# A minibinder against a putative pyridoxamine 5'-phosphate oxidase domain

The starting design was a 93-residue minibinder that laid two helices across loops and short helical stretches of its target, the pyridoxamine 5'-phosphate oxidase putative domain-containing protein from an Anaerolineales bacterium.

Target sequence: MLDHLRQRAVEALSSVHSVTLSTYGAAELQASSLPCEAVGLHLYLLLPIPSDHLLNLENHADVVVTTPLWQLRGTAVVLEAAACLPRLNLCHKPEAQWSRLVEIRPSQLNLRHPTKGGLIGWGFSETIDIDT

Starting binder: SEEEIEKKKEIVFKLVKMVKKAGKMRKILREEKDLTAKDRHELNALLEKNDTIRDMFDAGEKPDDIFASIKEFRKELKKVAKKKKVFKQILKD

Predicted starting complex, target first:
Amino acid sequence: MLDHLRQRAVEALSSVHSVTLSTYGAAELQASSLPCEAVGLHLYLLLPIPSDHLLNLENHADVVVTTPLWQLRGTAVVLEAAACLPRLNLCHKPEAQWSRLVEIRPSQLNLRHPTKGGLIGWGFSETIDIDT
Amino acid sequence: SEEEIEKKKEIVFKLVKMVKKAGKMRKILREEKDLTAKDRHELNALLEKNDTIRDMFDAGEKPDDIFASIKEFRKELKKVAKKKKVFKQILKD
């Protein structure tokens, strides 16, 4: 991946503090608005242990993550509770005790061009392929 | 309080089982062709109660109130599960 595309992807991920996570599986389609933190090309979320998202992720790791400015497709890795990263603000919240940290690994990021659009929608104008 | 933390751990364990039961009920609603309108209503009511109990935990309600609600859910689920063989799979661990 070209260095300028990588940097743009990093900046897009770090530009938000909440996202909509979509999962599919045994709990069917589920979508939730969740706080998030970005580190490099990875996005981190807390999911409650008794959540439909975690049930879905047991057998289907593919996810979509959406914001007003971008959408990504990627895979979710459910991390063990002991692996909660101390540098993440999410891990210091009280609810972290009853949650699992989830690492989102993007494969494709679609950016919306705010200067071209006046309409609300998913009219994404640029795609960045993330090769990891 | 150490006792309250232990109660919450037990609740989380039970709620994880409830999430799995909800998944099985959704699968039945989606895949079974022989469900009556009453069957669908009863399964949807159980799904709503399941969601409500998980919301009680997220809202920080008293553990004993959550335990009582889980017991009522199980009693109702067992009544519904007796009505058809296909519903018995909801009770399996």

On the binder's first helix, Lys8, Lys9 and Val12 lay against target Trp98, while Val12, Leu15, Val16 and Val19 covered a nonpolar patch formed by target Ile49, Pro50 and Leu55. Binder Arg26 and Arg30 paired with target Asp52 and Glu28, respectively. From the second helix, Arg54 also reached target Asp52, and Phe57 met target Trp98. All structures and effects described here are a model's predictions, unverified by experiment.

## Trial 1: V12W and R26G

Binder Val12 rested against target Ile49 and Trp98, while binder Arg26 touched target Glu28 and paired with Asp52. With both swapped, computed binding went down sharply. No reliable pose emerged, but tryptophan may have crowded a snug site, and glycine removed a charge and may have loosened the helix.

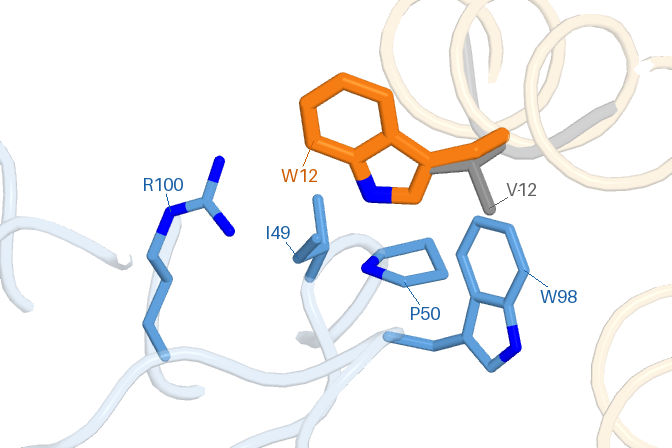
V12W laid onto the earlier pose, with the old side chain gray, the new one orange, and target Ile49, Pro50, Trp98 and Arg100 blue. Here and below, any dashes link polar atoms that lie close in one sampled model; only those that persist from model to model count as bonds in the text.

## Trial 2: I5L and L15Y

Binder Ile5 only grazed target Trp98, and binder Leu15 sat on target Pro50. The variant ranked far worse and could not be placed with confidence. Tyrosine was plausibly too bulky beside the proline, though neither swap was tested alone.

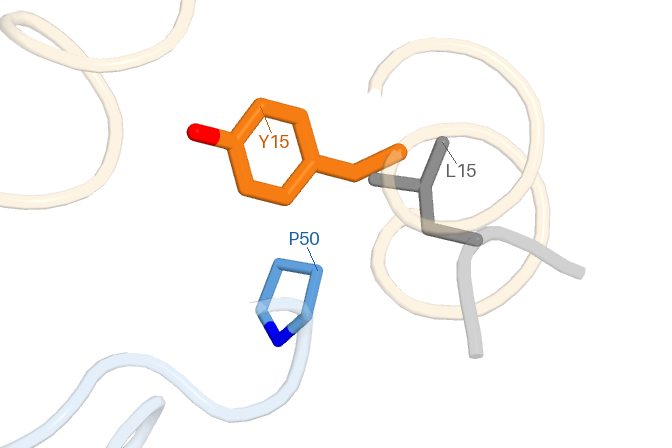
L15Y beside target Pro50.

## Trial 3: V12W and V16W

These binder valines, one helical turn apart, together covered target Ile49, Pro50 and Trp98. Two tryptophans in their place made a far poorer predicted binder. Its position was uncertain, perhaps because such large rings kept the helix from settling against the patch.

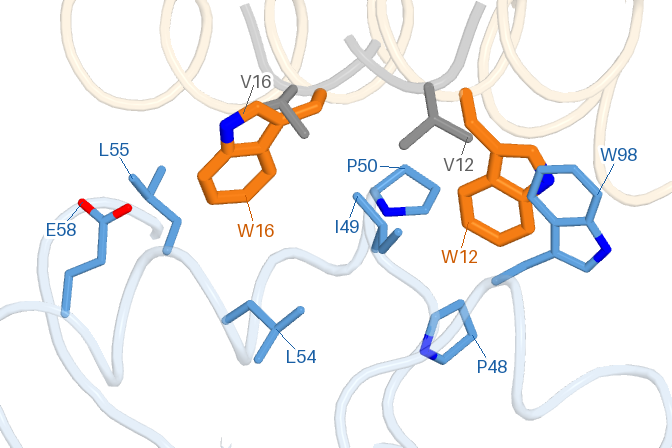
V12W and V16W near target Ile49, Pro50, Leu55 and Trp98.

## Trial 4: K20R and R26Y

Binder Lys20 brushed target Leu55 and Glu58, and binder Arg26 contacted target Glu28 and Asp52. The swaps were predicted to destabilize the complex greatly, leaving no dependable pose. Since K20R kept its charge, the likelier cause was the loss of Arg26 beside two acidic residues.

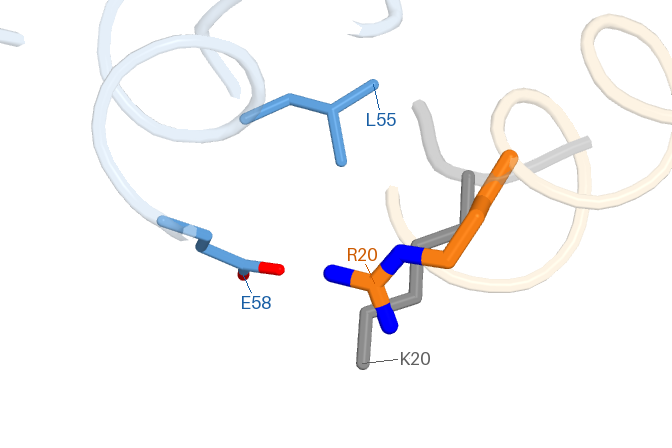
K20R laid onto the earlier pose, near target Leu55 and Glu58.

## Trial 5: V19S and R30Q

Binder Val19 lay on target Pro50 and Leu55, and binder Arg30 formed a salt bridge with target Glu28. Computed binding fell steeply, and the binding mode was unresolved. Losing nonpolar surface and a charge pair together could account for this.

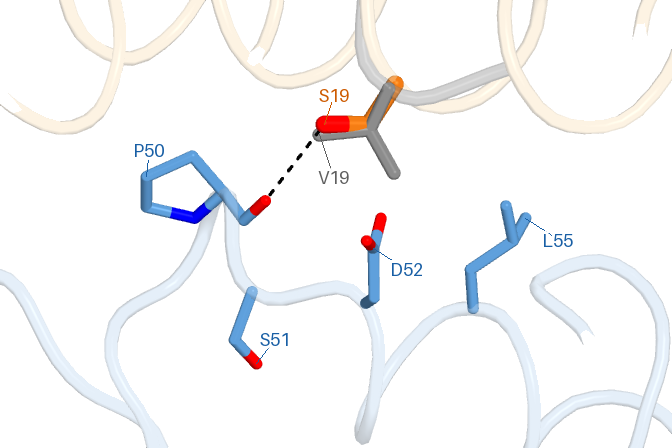
V19S near target Pro50, Ser51, Asp52 and Leu55.

## Trial 6: K8M and R30K

Binder Lys8 leaned on target Trp98, while binder Arg30 paired with target Glu28. This variant ranked worse than the start, which remained the current lead. Met8 kept the tryptophan contact and binder Phe57 gained one with target Pro50, but Lys30 traded the salt bridge for a hydrogen bond to target Tyr24. The shorter lysine may have reached the glutamate less readily.

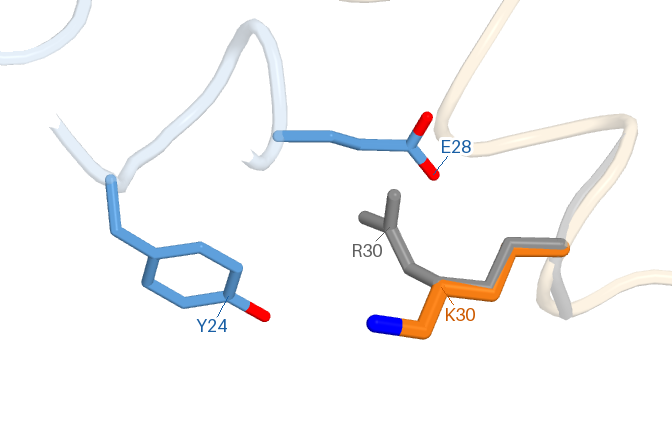
R30K with target Tyr24 and Glu28.

## Trial 7: D51R and D58F

On the binder's second helix, Asp51 sat near the like charge of target Asp52, and binder Asp58 had no lasting contact. Computed binding went up, and both swaps entered the current lead. Arg51 only skimmed target Gln30, while Phe58 settled against target Pro48 and Pro50. Relief of repulsion and an aromatic ring against the prolines could each have helped.

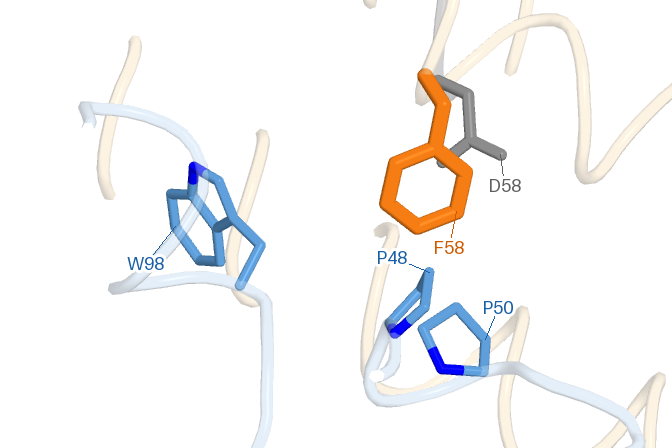
D58F with target Pro48, Pro50 and Trp98.

## Trial 8: I5F and K20R

In the current lead, binder Ile5 just reached target Trp98, and binder Lys20 held no consistent contact. The pair was predicted to stabilize the complex and was carried forward. Phe5 lay against the tryptophan, and Arg20 rested on target Leu55 while forming a salt bridge with Glu58. Either gain may have mattered, and the result pointed further toward R26Y as the problem in trial 4.

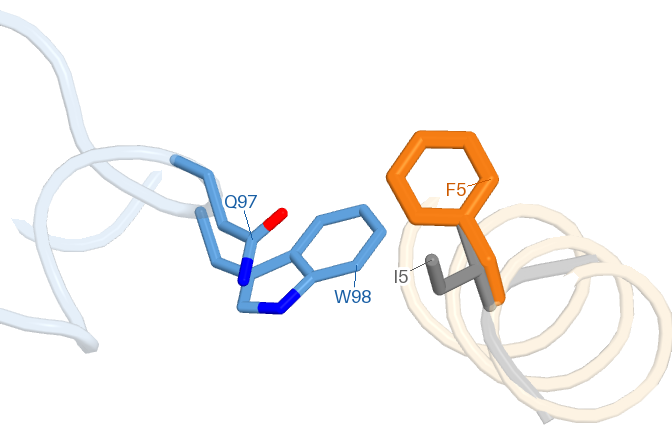
I5F with target Gln97 and Trp98.

## Trial 9: L15Y and R26M

Binder Leu15 covered target Pro50, and binder Arg26 now touched target Ala27 and Glu28 while pairing with Asp52. The result was a much poorer predicted binder with no trustworthy pose. Methionine offered length without charge, and tyrosine may again have fitted badly, but the effects could not be separated.

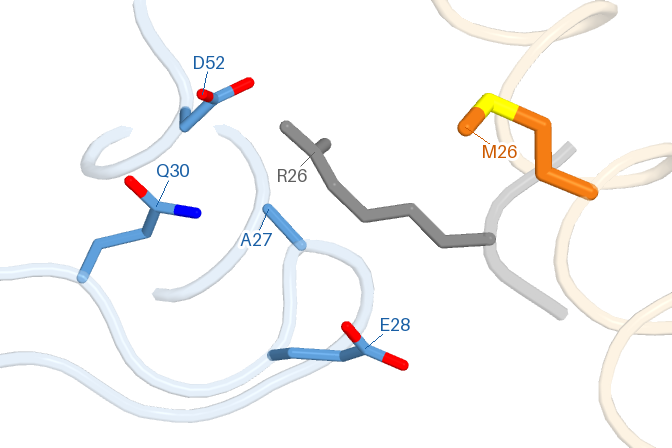
R26M laid onto the earlier pose, near target Ala27, Glu28, Gln30 and Asp52.

## Trial 10: F5Y and V12K

Binder Phe5 and Val12 both met target Trp98, with the valine also on target Ile49. Swapping them sent computed binding far down. Tyr5 and Lys12 kept those partners, and binder Arg54 gained a hydrogen bond to the backbone of target Pro50. However, binder Val16 lost target Ile49 and Pro50, and binder Val19 lost target Ser51. A long, charged lysine in the nonpolar patch probably displaced its neighbors.

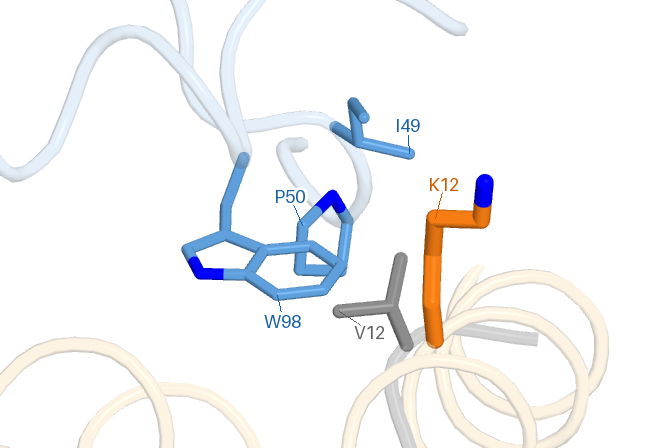
V12K with target Ile49, Pro50 and Trp98.

## Trial 11: G23M and R26V

Binder Gly23 lightly touched target Ala26 and Leu55, a turn from where binder Arg26 met target Ala27, Glu28 and Asp52. The design ranked far worse, and its placement was uncertain. Methionine may have lacked room, while valine had neither the reach nor the charge of arginine.

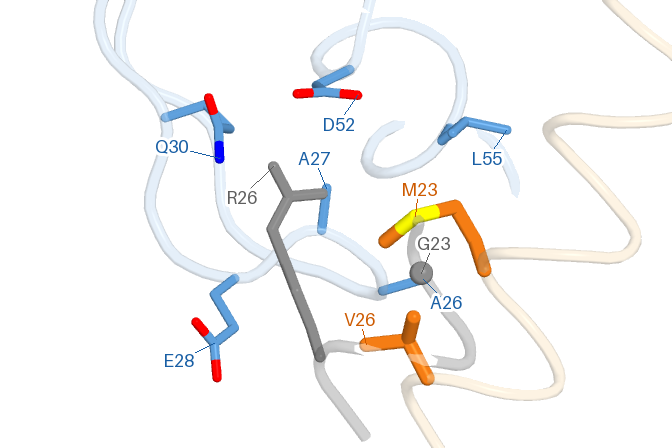
R26V and G23M near target Ala26, Glu28, Asp52 and Leu55.

## Trial 12: V19S and F58M

Binder Val19 contacted target Pro50, Ser51 and Leu55, and binder Phe58 spanned target Pro48 and Pro50. These swaps were predicted to destabilize the complex severely. Ser19 made a hydrogen bond to the backbone of target Pro50, and Met58 kept only target Pro48. The polar bond apparently did not repay the lost packing.

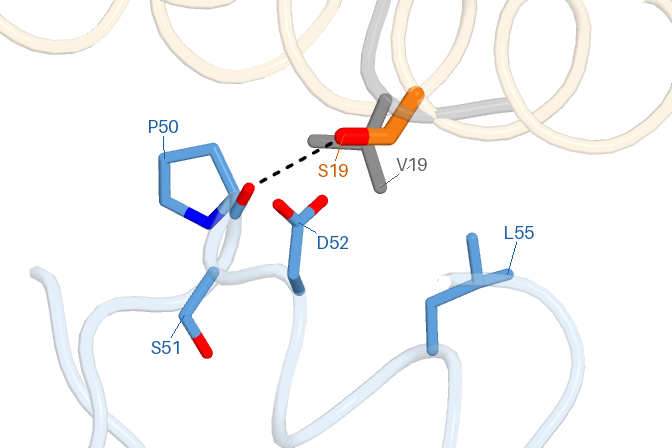
V19S with target Pro50, Ser51, Asp52 and Leu55.

## Trial 13: R54N and F57D

Binder Arg54 paired with target Asp52, and binder Phe57 rested on target Trp98. Computed binding went down. Neither replacement held a contact, binder Val19 left target Ser51, and binder Phe58 left target Pro50. Removing a salt bridge and an aromatic contact likely loosened the second helix's hold.

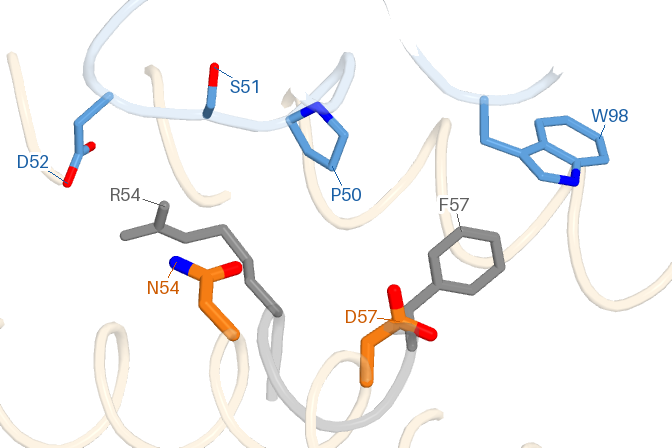
R54N and F57D near target Pro50, Ser51, Asp52 and Trp98.

## Trial 14: V19Y and R54G

Binder Val19 sat among target Pro50, Ser51 and Leu55, while binder Arg54 bridged to target Asp52. A far poorer predicted binder resulted. Tyr19 kept the proline and serine but exchanged target Leu55 for Asp52, and Gly54 made no lasting contact. Both the shifted packing and the missing charge may have contributed.

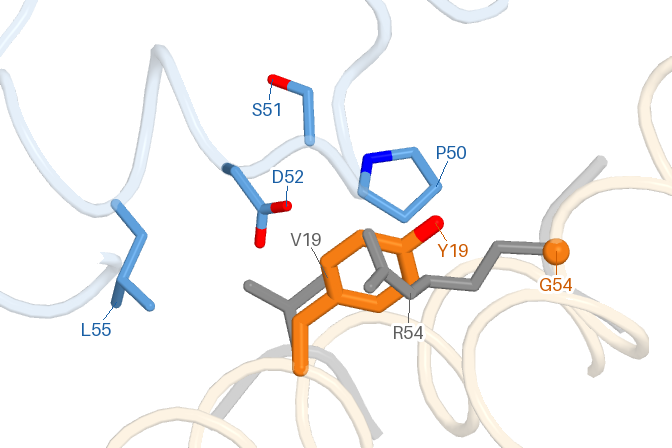
V19Y and R54G near target Pro50, Ser51, Asp52 and Leu55.

## Trial 15: R54K and F58M

Binder Arg54 engaged target Asp52, and binder Phe58 covered target Pro48 and Pro50. The variant ranked worse than the current lead. Lys54 preserved the salt bridge, whereas Met58 again missed target Pro50, suggesting that the ring mattered. Trial 12 shared F58M and fell further, which hinted at a separate cost for V19S.

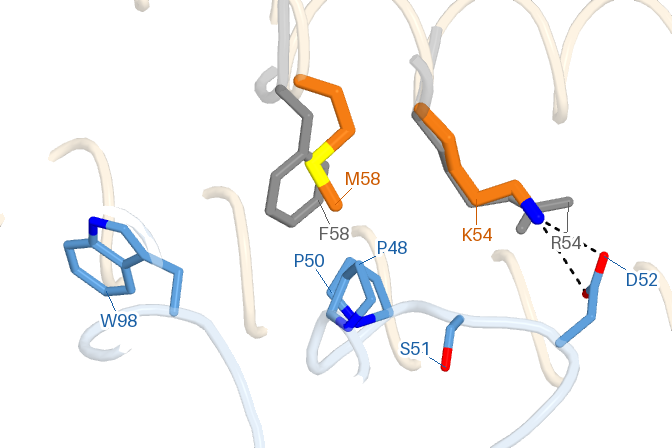
F58M and R54K near target Pro48, Pro50, Asp52 and Trp98.

## Trial 16: L15W and G23I

Binder Leu15 lay on target Pro50, and binder Gly23 grazed target Ala26 and Leu55. Computed binding dropped steeply, with no credible pose to inspect. Both swaps added bulk facing the target, so crowding was a reasonable guess.

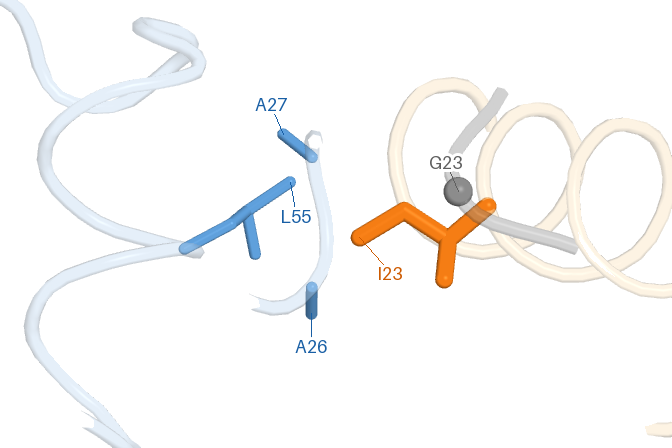
G23I near target Ala26, Ala27 and Leu55.

## Trial 17: F13A and L47I

Neither Phe13 nor Leu47 of the binder was in regular contact with the target. The swaps gave a better predicted binder, and both were kept. The new residues also stayed out of contact, but binder Arg26 moved its salt bridge from target Asp52 to Glu28, and binder Arg54 came to lie against target Pro50 and hydrogen bond to its backbone. The helices may have shifted subtly, though the contacts did not show how the swaps acted.

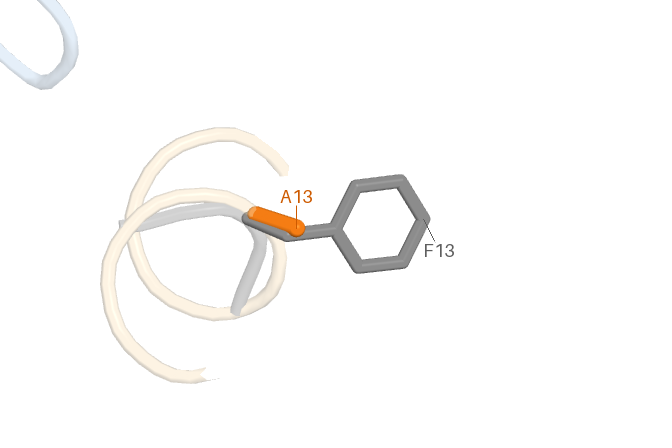
F13A, with no target residue close enough to be drawn.

## The final design

The design from trial 17 was the best overall and ranked far better than the start. It carried I5F, F13A, K20R, L47I, D51R and D58F, and its interface was predicted with confidence.

Final binder: SEEEFEKKKEIVAKLVKMVRKAGKMRKILREEKDLTAKDRHELNALIEKNRTIRDMFFAGEKPDDIFASIKEFRKELKKVAKKKKVFKQILKD

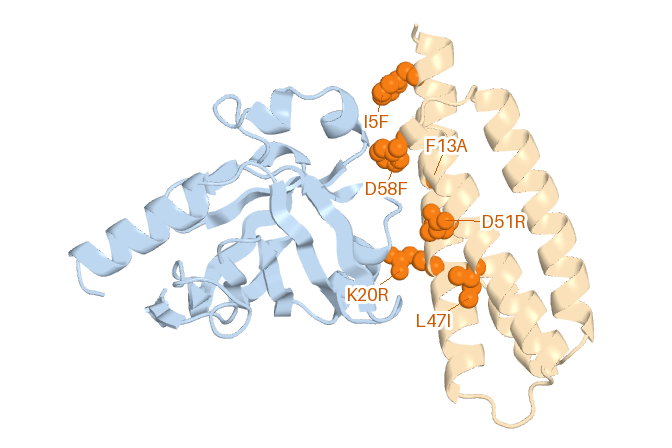
The final complex, with the target pale blue, the binder pale orange, and side chains that differ from the start as orange spheres.

## What this target wants from a binder

The predictions favored compact nonpolar side chains over target Ile49, Pro50 and Leu55, supplied by binder Val12, Leu15, Val16 and Val19. Aromatic rings suited the margins, with binder Phe5, Phe57 and Phe58 joining Lys8 and Lys9 around target Trp98, and Phe58 also covering target Pro48 and Pro50.

They also favored arginines facing the target's acids: binder Arg20 at target Glu58, binder Arg26 and Arg30 at target Glu28, and binder Arg54 at target Asp52.

Because swaps came in pairs, lessons about single positions remained inferences. On that evidence, the changes to avoid in the binder were added bulk at 12, 15, 16, 19 or 23, lysine at 12, serine at 19, an acid at 51, and loss of the rings at 57 and 58 or the arginines at 26, 30 and 54.